The target was a DUF5776 domain-containing protein from Lentilactobacillus, or possibly one domain of it, with the sequence: MPKNKEITVIAARGVQAYKNKNLTRKTKAYKQGTHLRVKAIVKHNLTTRYQLSNGYFVSANKKLVIQGKA

The starting binder was a 121-residue nanobody with the sequence: QVQLVETGGGLVQPGGSLRLSCTASGFPSGNYLSNWVRQAPGKGLEWLSGIIDSTGRAYYADSVKGRFTISRDNAKNTLYLQMNSLQPDDTAVYFCARVRVRSGDNSKRYWGQGTQVTVSS

The two are predicted to dock like this:
Amino acid sequence: MPKNKEITVIAARGVQAYKNKNLTRKTKAYKQGTHLRVKAIVKHNLTTRYQLSNGYFVSANKKLVIQGKA
Amino acid sequence: QVQLVETGGGLVQPGGSLRLSCTASGFPSGNYLSNWVRQAPGKGLEWLSGIIDSTGRAYYADSVKGRFTISRDNAKNTLYLQMNSLQPDDTAVYFCARVRVRSGDNSKRYWGQGTQVTVSS
Repeated sequence: MPKNKEITVIAARGVQAYKNKNLTRKTKAYKQGTHLRVKAIVKHNLTTRYQLSNGYFVSANKKLVIQGKA
Repeated sequence: QVQLVETGGGLVQPGGSLRLSCTASGFPSGNYLSNWVRQAPGKGLEWLSGIIDSTGRAYYADSVKGRFTISRDNAKNTLYLQMNSLQPDDTAVYFCARVRVRSGDNSKRYWGQGTQVTVSS
């Protein structure tokens, strides 16, 4: 497991998590300031997803989340 | 009791600059993500910038990148927004807001009362 595989939600409206890597099947929303542990970085077409330790996926869009602990 | 107080708003000509301040008091110990948000007349809230208090990492909306700079003086528990190249479209009430940074579900978001910025000829 790579060290420092964490992201922080910076989007003021939060970030939506999904069951599927194509960002379908909504599950949980994380509000601004939440630390999330990432177990994998997953490509989907031309875009990137973070797979969280709980298995859910979020967009890796840096307007929504950033790499690292806050 | 938790309090955020914004100061530094006012009337400025197009192209001008202002520095806003937001002083926090009464917050529990912890790391916070501090934000500037604005609301123009008749519009919704627009997030502008955020900073992680403990690290100083700063983030900006595309609409203000290059013109606005967020910063923080941790000793004074004060958040700043340096606004340059102001235009009439920047006219709004500017709010600071804080959330605690933590694992798991969210903590409460705290808001100041806002400070008016008016950019007019």

The site comprised target residues Thr8 to Ile10, Ala12, the stretch from Lys28 to His35, and several residues between Lys63 and Ala70. The binder's CDR1 met target Ile10 and Gln32, CDR2 lay against Ile10, Ile66 and Ala70, and CDR3 ran alongside Gly33 and His35. Nanobody positions are numbered sequentially along the chain. All structures were predicted, and every binding outcome was computed from them rather than measured. Each variant was made from, and compared with, the best design so far, termed the incumbent.

After T55A+R100S+R109S, the binder was predicted to bind about as before, and the starting design remained the incumbent. Binder Thr55 and Arg100 had only grazed the target, whereas Arg109 had hydrogen-bonded to target Gln32 and the Ala12 backbone. Those bonds may have been dispensable here, but the variant could not be placed reliably, so the tie went unexplained.

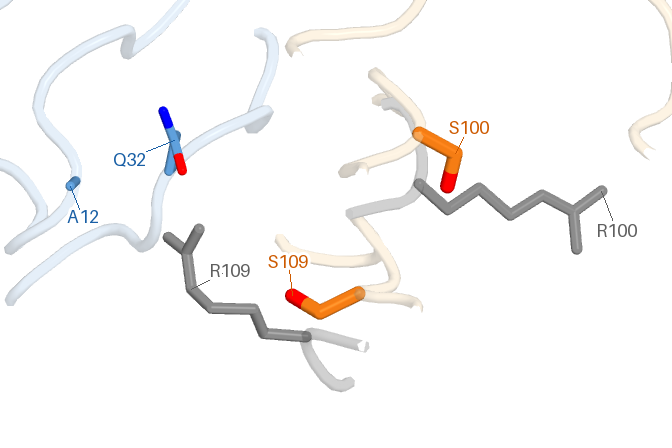
R109S and R100S near target Ala12 and Gln32, with old side chains gray, new ones orange and target residues blue. The close-ups each come from a single predicted structure, whose polar contacts are dashed; only those that persist from model to model count as bonds in the text.

Introducing L33F+R100P+G104D+D105G decreased the predicted affinity. Binder Leu33 had rested against target Ile10 and Gln32, and binder Asp105 had formed a salt bridge with target Lys28, while the other two positions were peripheral. No dependable complex emerged, leaving crowding by phenylalanine, loss of the charge pair and a reshaped CDR3 all plausible.

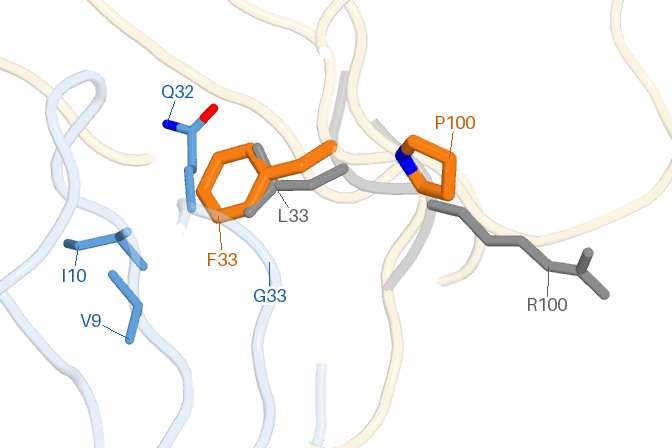
L33F and R100P beside target Val9, Ile10, Gln32 and Gly33.

With L33A, the binder showed a computed loss in affinity relative to the incumbent. Its binding mode was uncertain, but a methyl group was probably too short to replace leucine's contact with target Ile10 and Gln32.

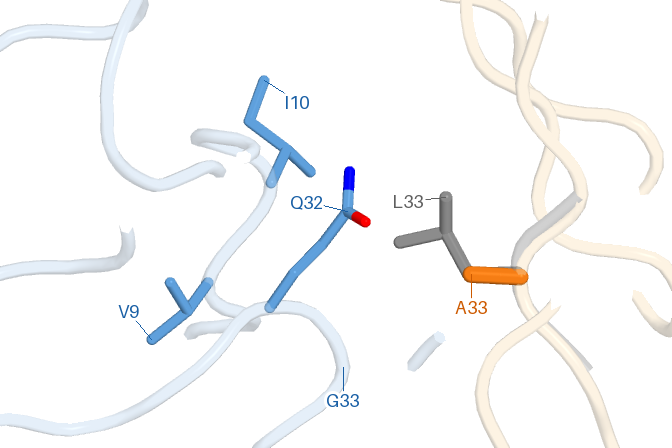
L33A laid onto the incumbent's pose, near target Ile10 and Gln32.

After L33I, the binder was expected to bind more tightly, and this variant became the incumbent. Isoleucine kept the contacts with target Ile10 and Gln32, while binder Ser107 gained a hydrogen bond to the target Gln32 backbone and contact with Gly33. The same hydrophobic volume, branched nearer the backbone, may have seated the neighbouring loop better.

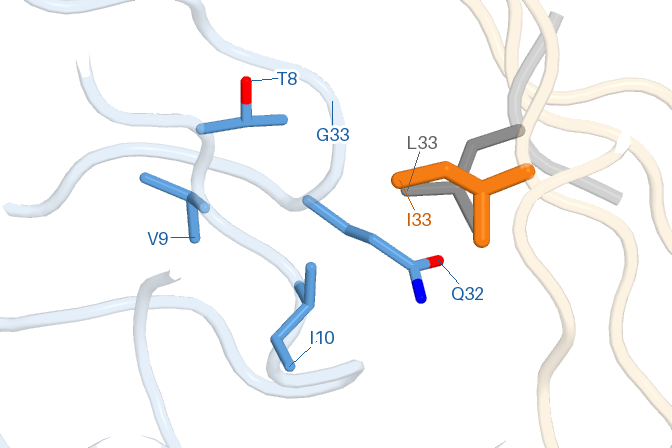
L33I among target Thr8, Val9, Ile10, Gln32 and Gly33.

Introducing N35Y+R57F+S107P+R109G sharply decreased the modelled affinity. Binder Asn35, Ser107 and Arg109 had all hydrogen-bonded to target Gln32, whereas Arg57 had only brushed target Ile66. Disruption of the polar network around Gln32 was a reasonable inference, although there was no trustworthy structure to confirm it.

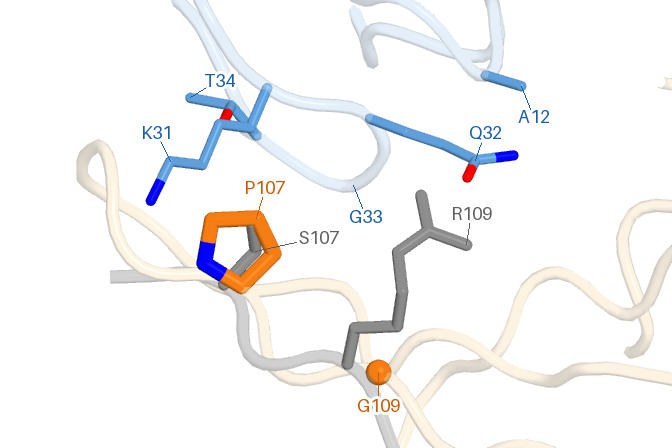
S107P and R109G with target Ala12 and Lys31 to Thr34.

With I52F, the binder showed a predicted loss in affinity. Binder Ile52 had contacted target Ala70, and the larger ring also reached Thr8, Ile10 and Ile66. However, binder Ile33, Val99 and Ser107 lost their packing against target Ile10, Gln32 and Gly33, respectively, suggesting that the local gain came at the expense of the fit elsewhere.

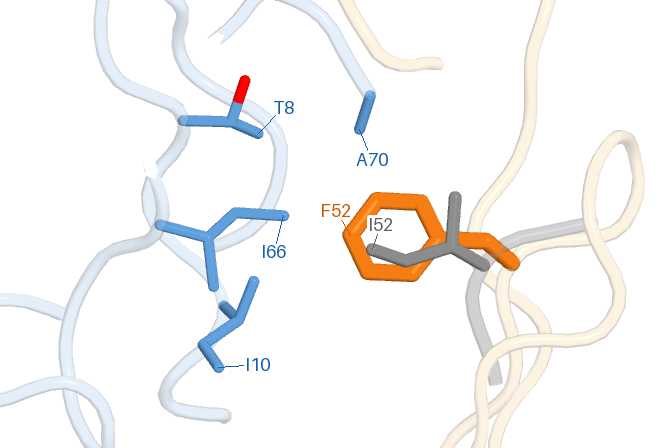
I52F beside target Thr8, Ile10, Ile66 and Ala70.

After V101A+S103P+G104N+N106D, the binder was predicted to bind more tightly, and all four replacements were carried forward. Binder Ala101 retained valine's contacts with target Gly33 and Ala70 but not His35, and the other new residues made only glancing contact. The unchanged binder Asp105 now lay against target Tyr30 and Lys31 and hydrogen-bonded to the Lys31 backbone, although binder Ser107 left target Gly33. The replacements may together have shaped CDR3 to present Asp105 better.

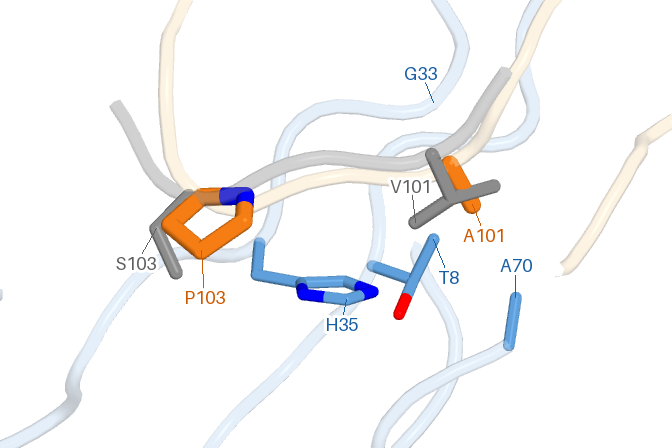
V101A and S103P with target Thr8, Gly33, His35 and Ala70.

With I33L+A101V+P103S+N104G, the binder showed a large computed loss in affinity. These reversions left only N106D on the starting sequence and yielded no reliable complex. Binder Asp106 was thus insufficient alone, and some combination of the reverted residues appeared to matter, whether through Ile33 and Ala101 touching the target or through loop shape.

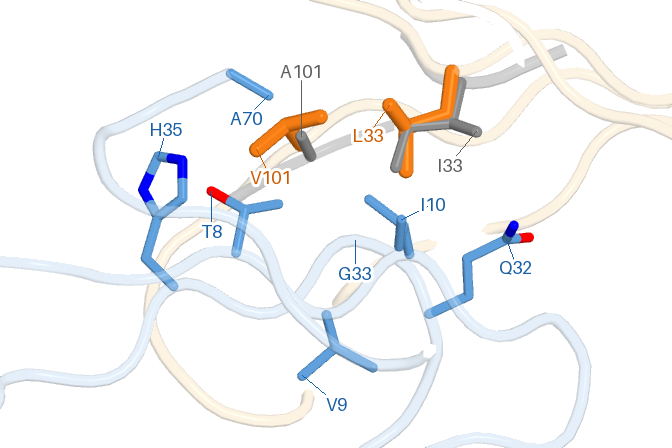
I33L and A101V near target Ile10, Gln32, Gly33, His35 and Ala70.

After I52F was made in the current incumbent, the binder was expected to bind more loosely. The ring added target Thr8 and Ile10 to the existing contacts with Ile66 and Ala70. Binder Ile33 again parted from target Ile10, and binder Asn31 lost its packing and hydrogen bond to target Ala70, so the added bulk may have displaced CDR1.

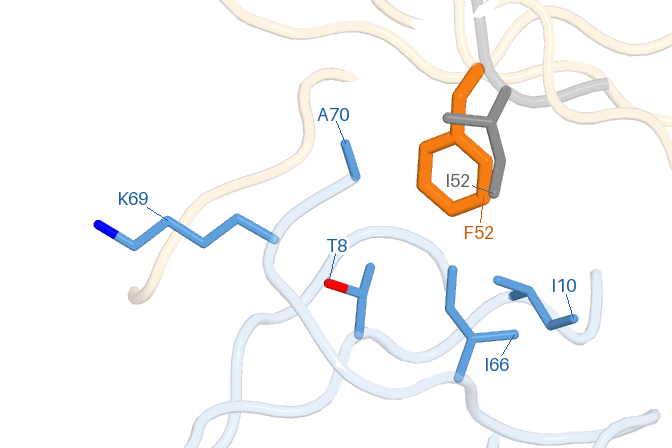
I52F with target Thr8, Ile10, Ile66, Lys69 and Ala70.

Introducing A101L+R102S+D105P greatly decreased the predicted affinity. Binder Leu101 traded target Ala70 for His35, and Ser102 preserved the main-chain hydrogen bonds to target Gly33 and His35. Binder Asp105 had been nested among target Lys28, Tyr30, Lys31 and Thr34, held by a salt bridge and hydrogen bonds, whereas proline merely skimmed Thr34. Losing the carboxylate was the most evident possible cause, although binder Asn31 and Tyr59 also lost hydrogen bonds.

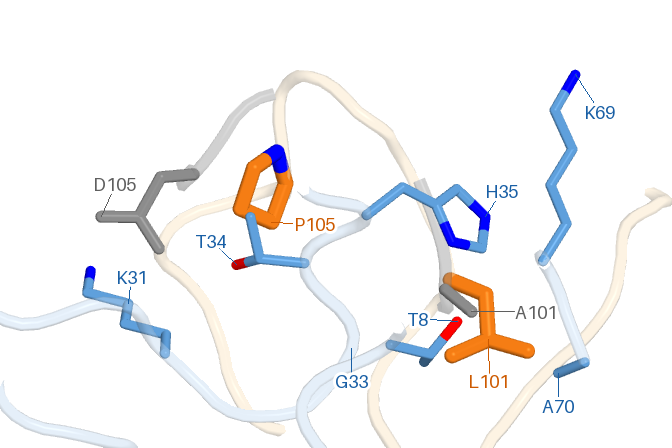
D105P and A101L near target Lys31, Gly33, Thr34, His35 and Ala70.

With Y59A+A101K+R102K, the binder showed a large modelled loss in affinity. Binder Tyr59 had covered target Ile10 and hydrogen-bonded to its backbone and to Gln32, roles that alanine could not fill. A lysine was also probably hard to accommodate where binder Ala101 had met target Gly33 and Ala70, but the variant's placement was too uncertain to tell.

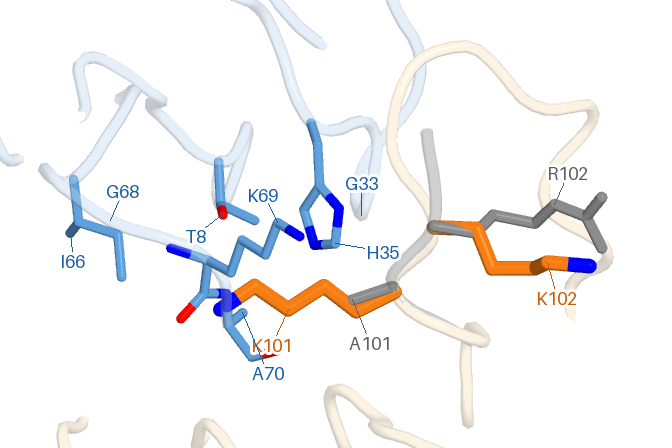
A101K and R102K laid onto the incumbent's pose, near target Gly33, His35 and Ala70.

After S107G, the binder was predicted to bind more loosely. Binder Ser107 had by now only light contact with target Lys31 and Gln32, yet on its replacement binder Tyr59 lost its hydrogen bonds to target Ile10 and Gln32 and gained contact with Ile66. A more flexible CDR3 may have altered how the whole binder sat.

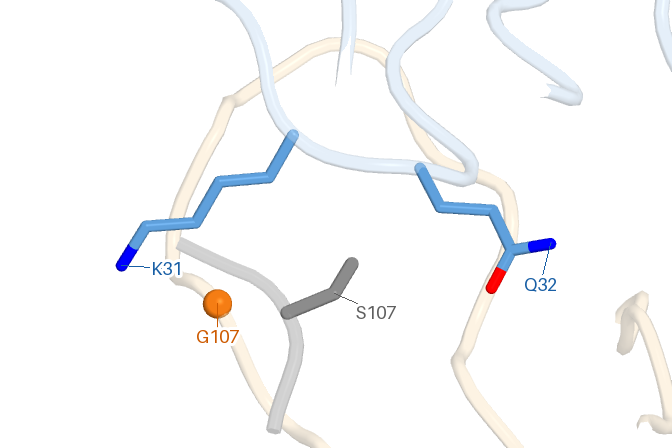
S107G beside target Lys31 and Gln32.

Introducing I52F+D53R+R102K increased the predicted affinity and produced a new incumbent. Binder Phe52 spanned target Thr8, Ile10, Ile66 and Ala70, Arg53 made no persistent contact, and Lys102 kept the main-chain bonds to target Gly33 and His35. The CDR1 losses seen with the preceding I52F variant recurred, but binder Thr55 now packed against target Ala70 and binder Pro103 against target His35. Because I52F alone had twice been unfavourable, one or both companion replacements presumably made the difference, perhaps by adjusting the loops.

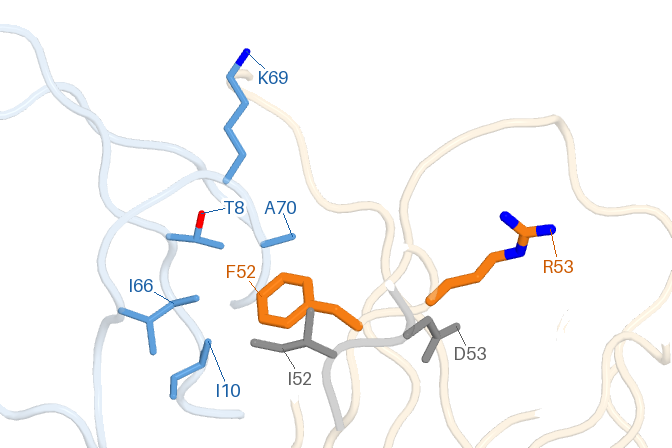
I52F and D53R with target Thr8, Ile10, Ile66, Lys69 and Ala70.

With S54V+A101L+P103Q, the binder showed a computed loss in affinity. Binder Leu101 reached target His35 and binder Gln103 added a hydrogen bond to target Glu6, but Val54 had no stable contact and Phe52 lost target Thr8. The new contacts may not have repaid the cost of a bulkier, less constrained CDR3.

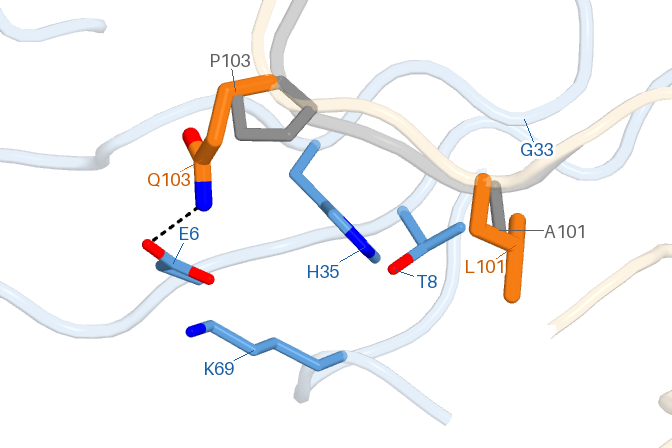
P103Q and A101L near target Glu6, Thr8, Gly33 and His35.

After R100G+P103N+S107D+R109E, the binder was expected to bind far more loosely. Binder Pro103 had leaned on target His35, and binder Arg109 had bonded to target Ala12 and Gln32. No convincing complex was found. Since serines at binder positions 100 and 109 had been tolerated earlier, the added negative charges or a changed loop conformation seemed likelier causes than removal of the arginines alone.

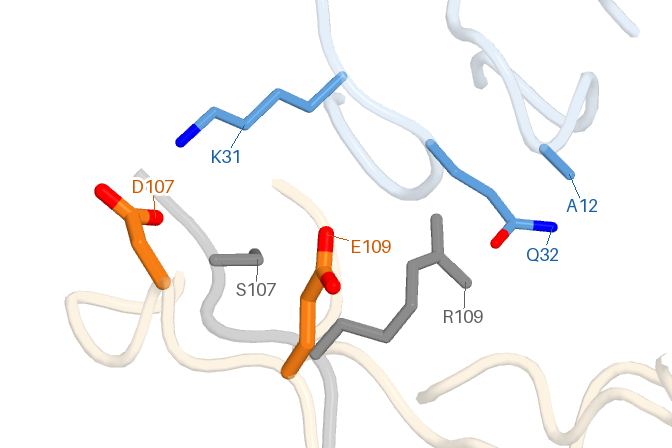
R109E and S107D laid onto the incumbent's pose, near target Ala12, Lys31 and Gln32.

Introducing I33S+Y59F+D105Q sharply decreased the modelled affinity. The binder lost a hydrophobic side chain beside target Gln32, the hydroxyl suited to bonding with target Ile10 and Gln32, and the charge paired with target Lys28. Any of these could have contributed, and the variant's geometry remained unresolved.

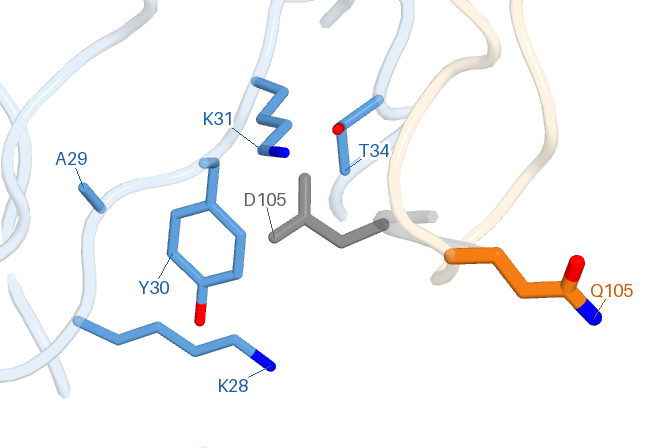
D105Q with target Lys28, Ala29, Tyr30, Lys31 and Thr34.

With I33K+Y59N+V99Y, the binder showed a large predicted loss in affinity. All three original residues had contacted target Gln32. The complex could not be modelled with confidence, but a new charge, a shortened side chain and a bulky ring plausibly spoiled the fit around that glutamine.

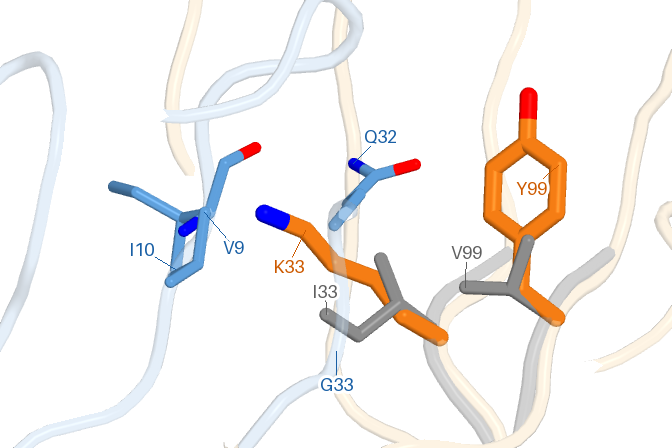
V99Y and I33K laid onto the incumbent's pose, near target Ile10, Gln32 and Gly33.

The best design overall carried L33I+I52F+D53R+V101A+R102K+S103P+G104N+N106D. Its interface was confidently modelled, and it was predicted to bind far better than the starting nanobody. Its sequence was: QVQLVETGGGLVQPGGSLRLSCTASGFPSGNYISNWVRQAPGKGLEWLSGIFRSTGRAYYADSVKGRFTISRDNAKNTLYLQMNSLQPDDTAVYFCARVRAKPNDDSKRYWGQGTQVTVSS

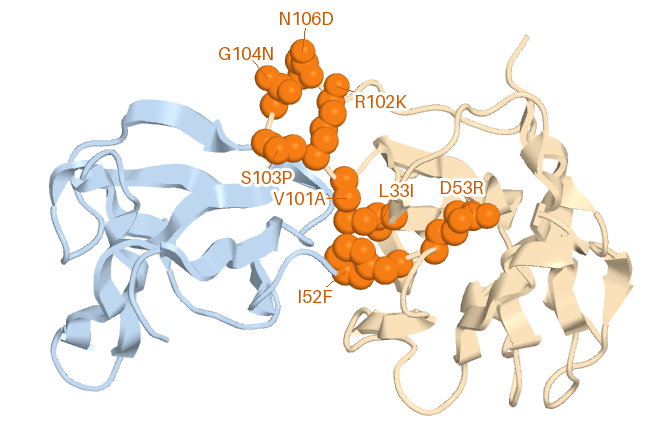
The final complex, with the target pale blue, the binder pale orange and side chains differing from the start as orange spheres.

Taken together, the predictions favoured a binder that surrounded target Gln32 with aliphatic side chains at positions 33 and 99 and hydrogen-bonding ones at Asn35, Tyr59 and, less certainly, Arg109. At binder position 33, isoleucine outperformed leucine, which outperformed alanine. In CDR3 they favoured a small residue at 101, a backbone at 102 paired with target Gly33 and His35, proline at 103, and an aspartate at 105 facing target Lys28, although these preferences rested on combined replacements. Binder Trp47 against target Ala12 and the salt bridge from binder Asp62 to target Lys63 were present at both start and finish but were never tested.

The target surface around Ile66 and Ala70 suited a hydrophobic residue at binder position 52, with phenylalanine favoured only alongside D53R+R102K. The predictions argued against glycine at binder position 107 and against combinations that replaced Tyr59 or Asp105, enlarged Ala101, or disturbed several partners of target Gln32 at once.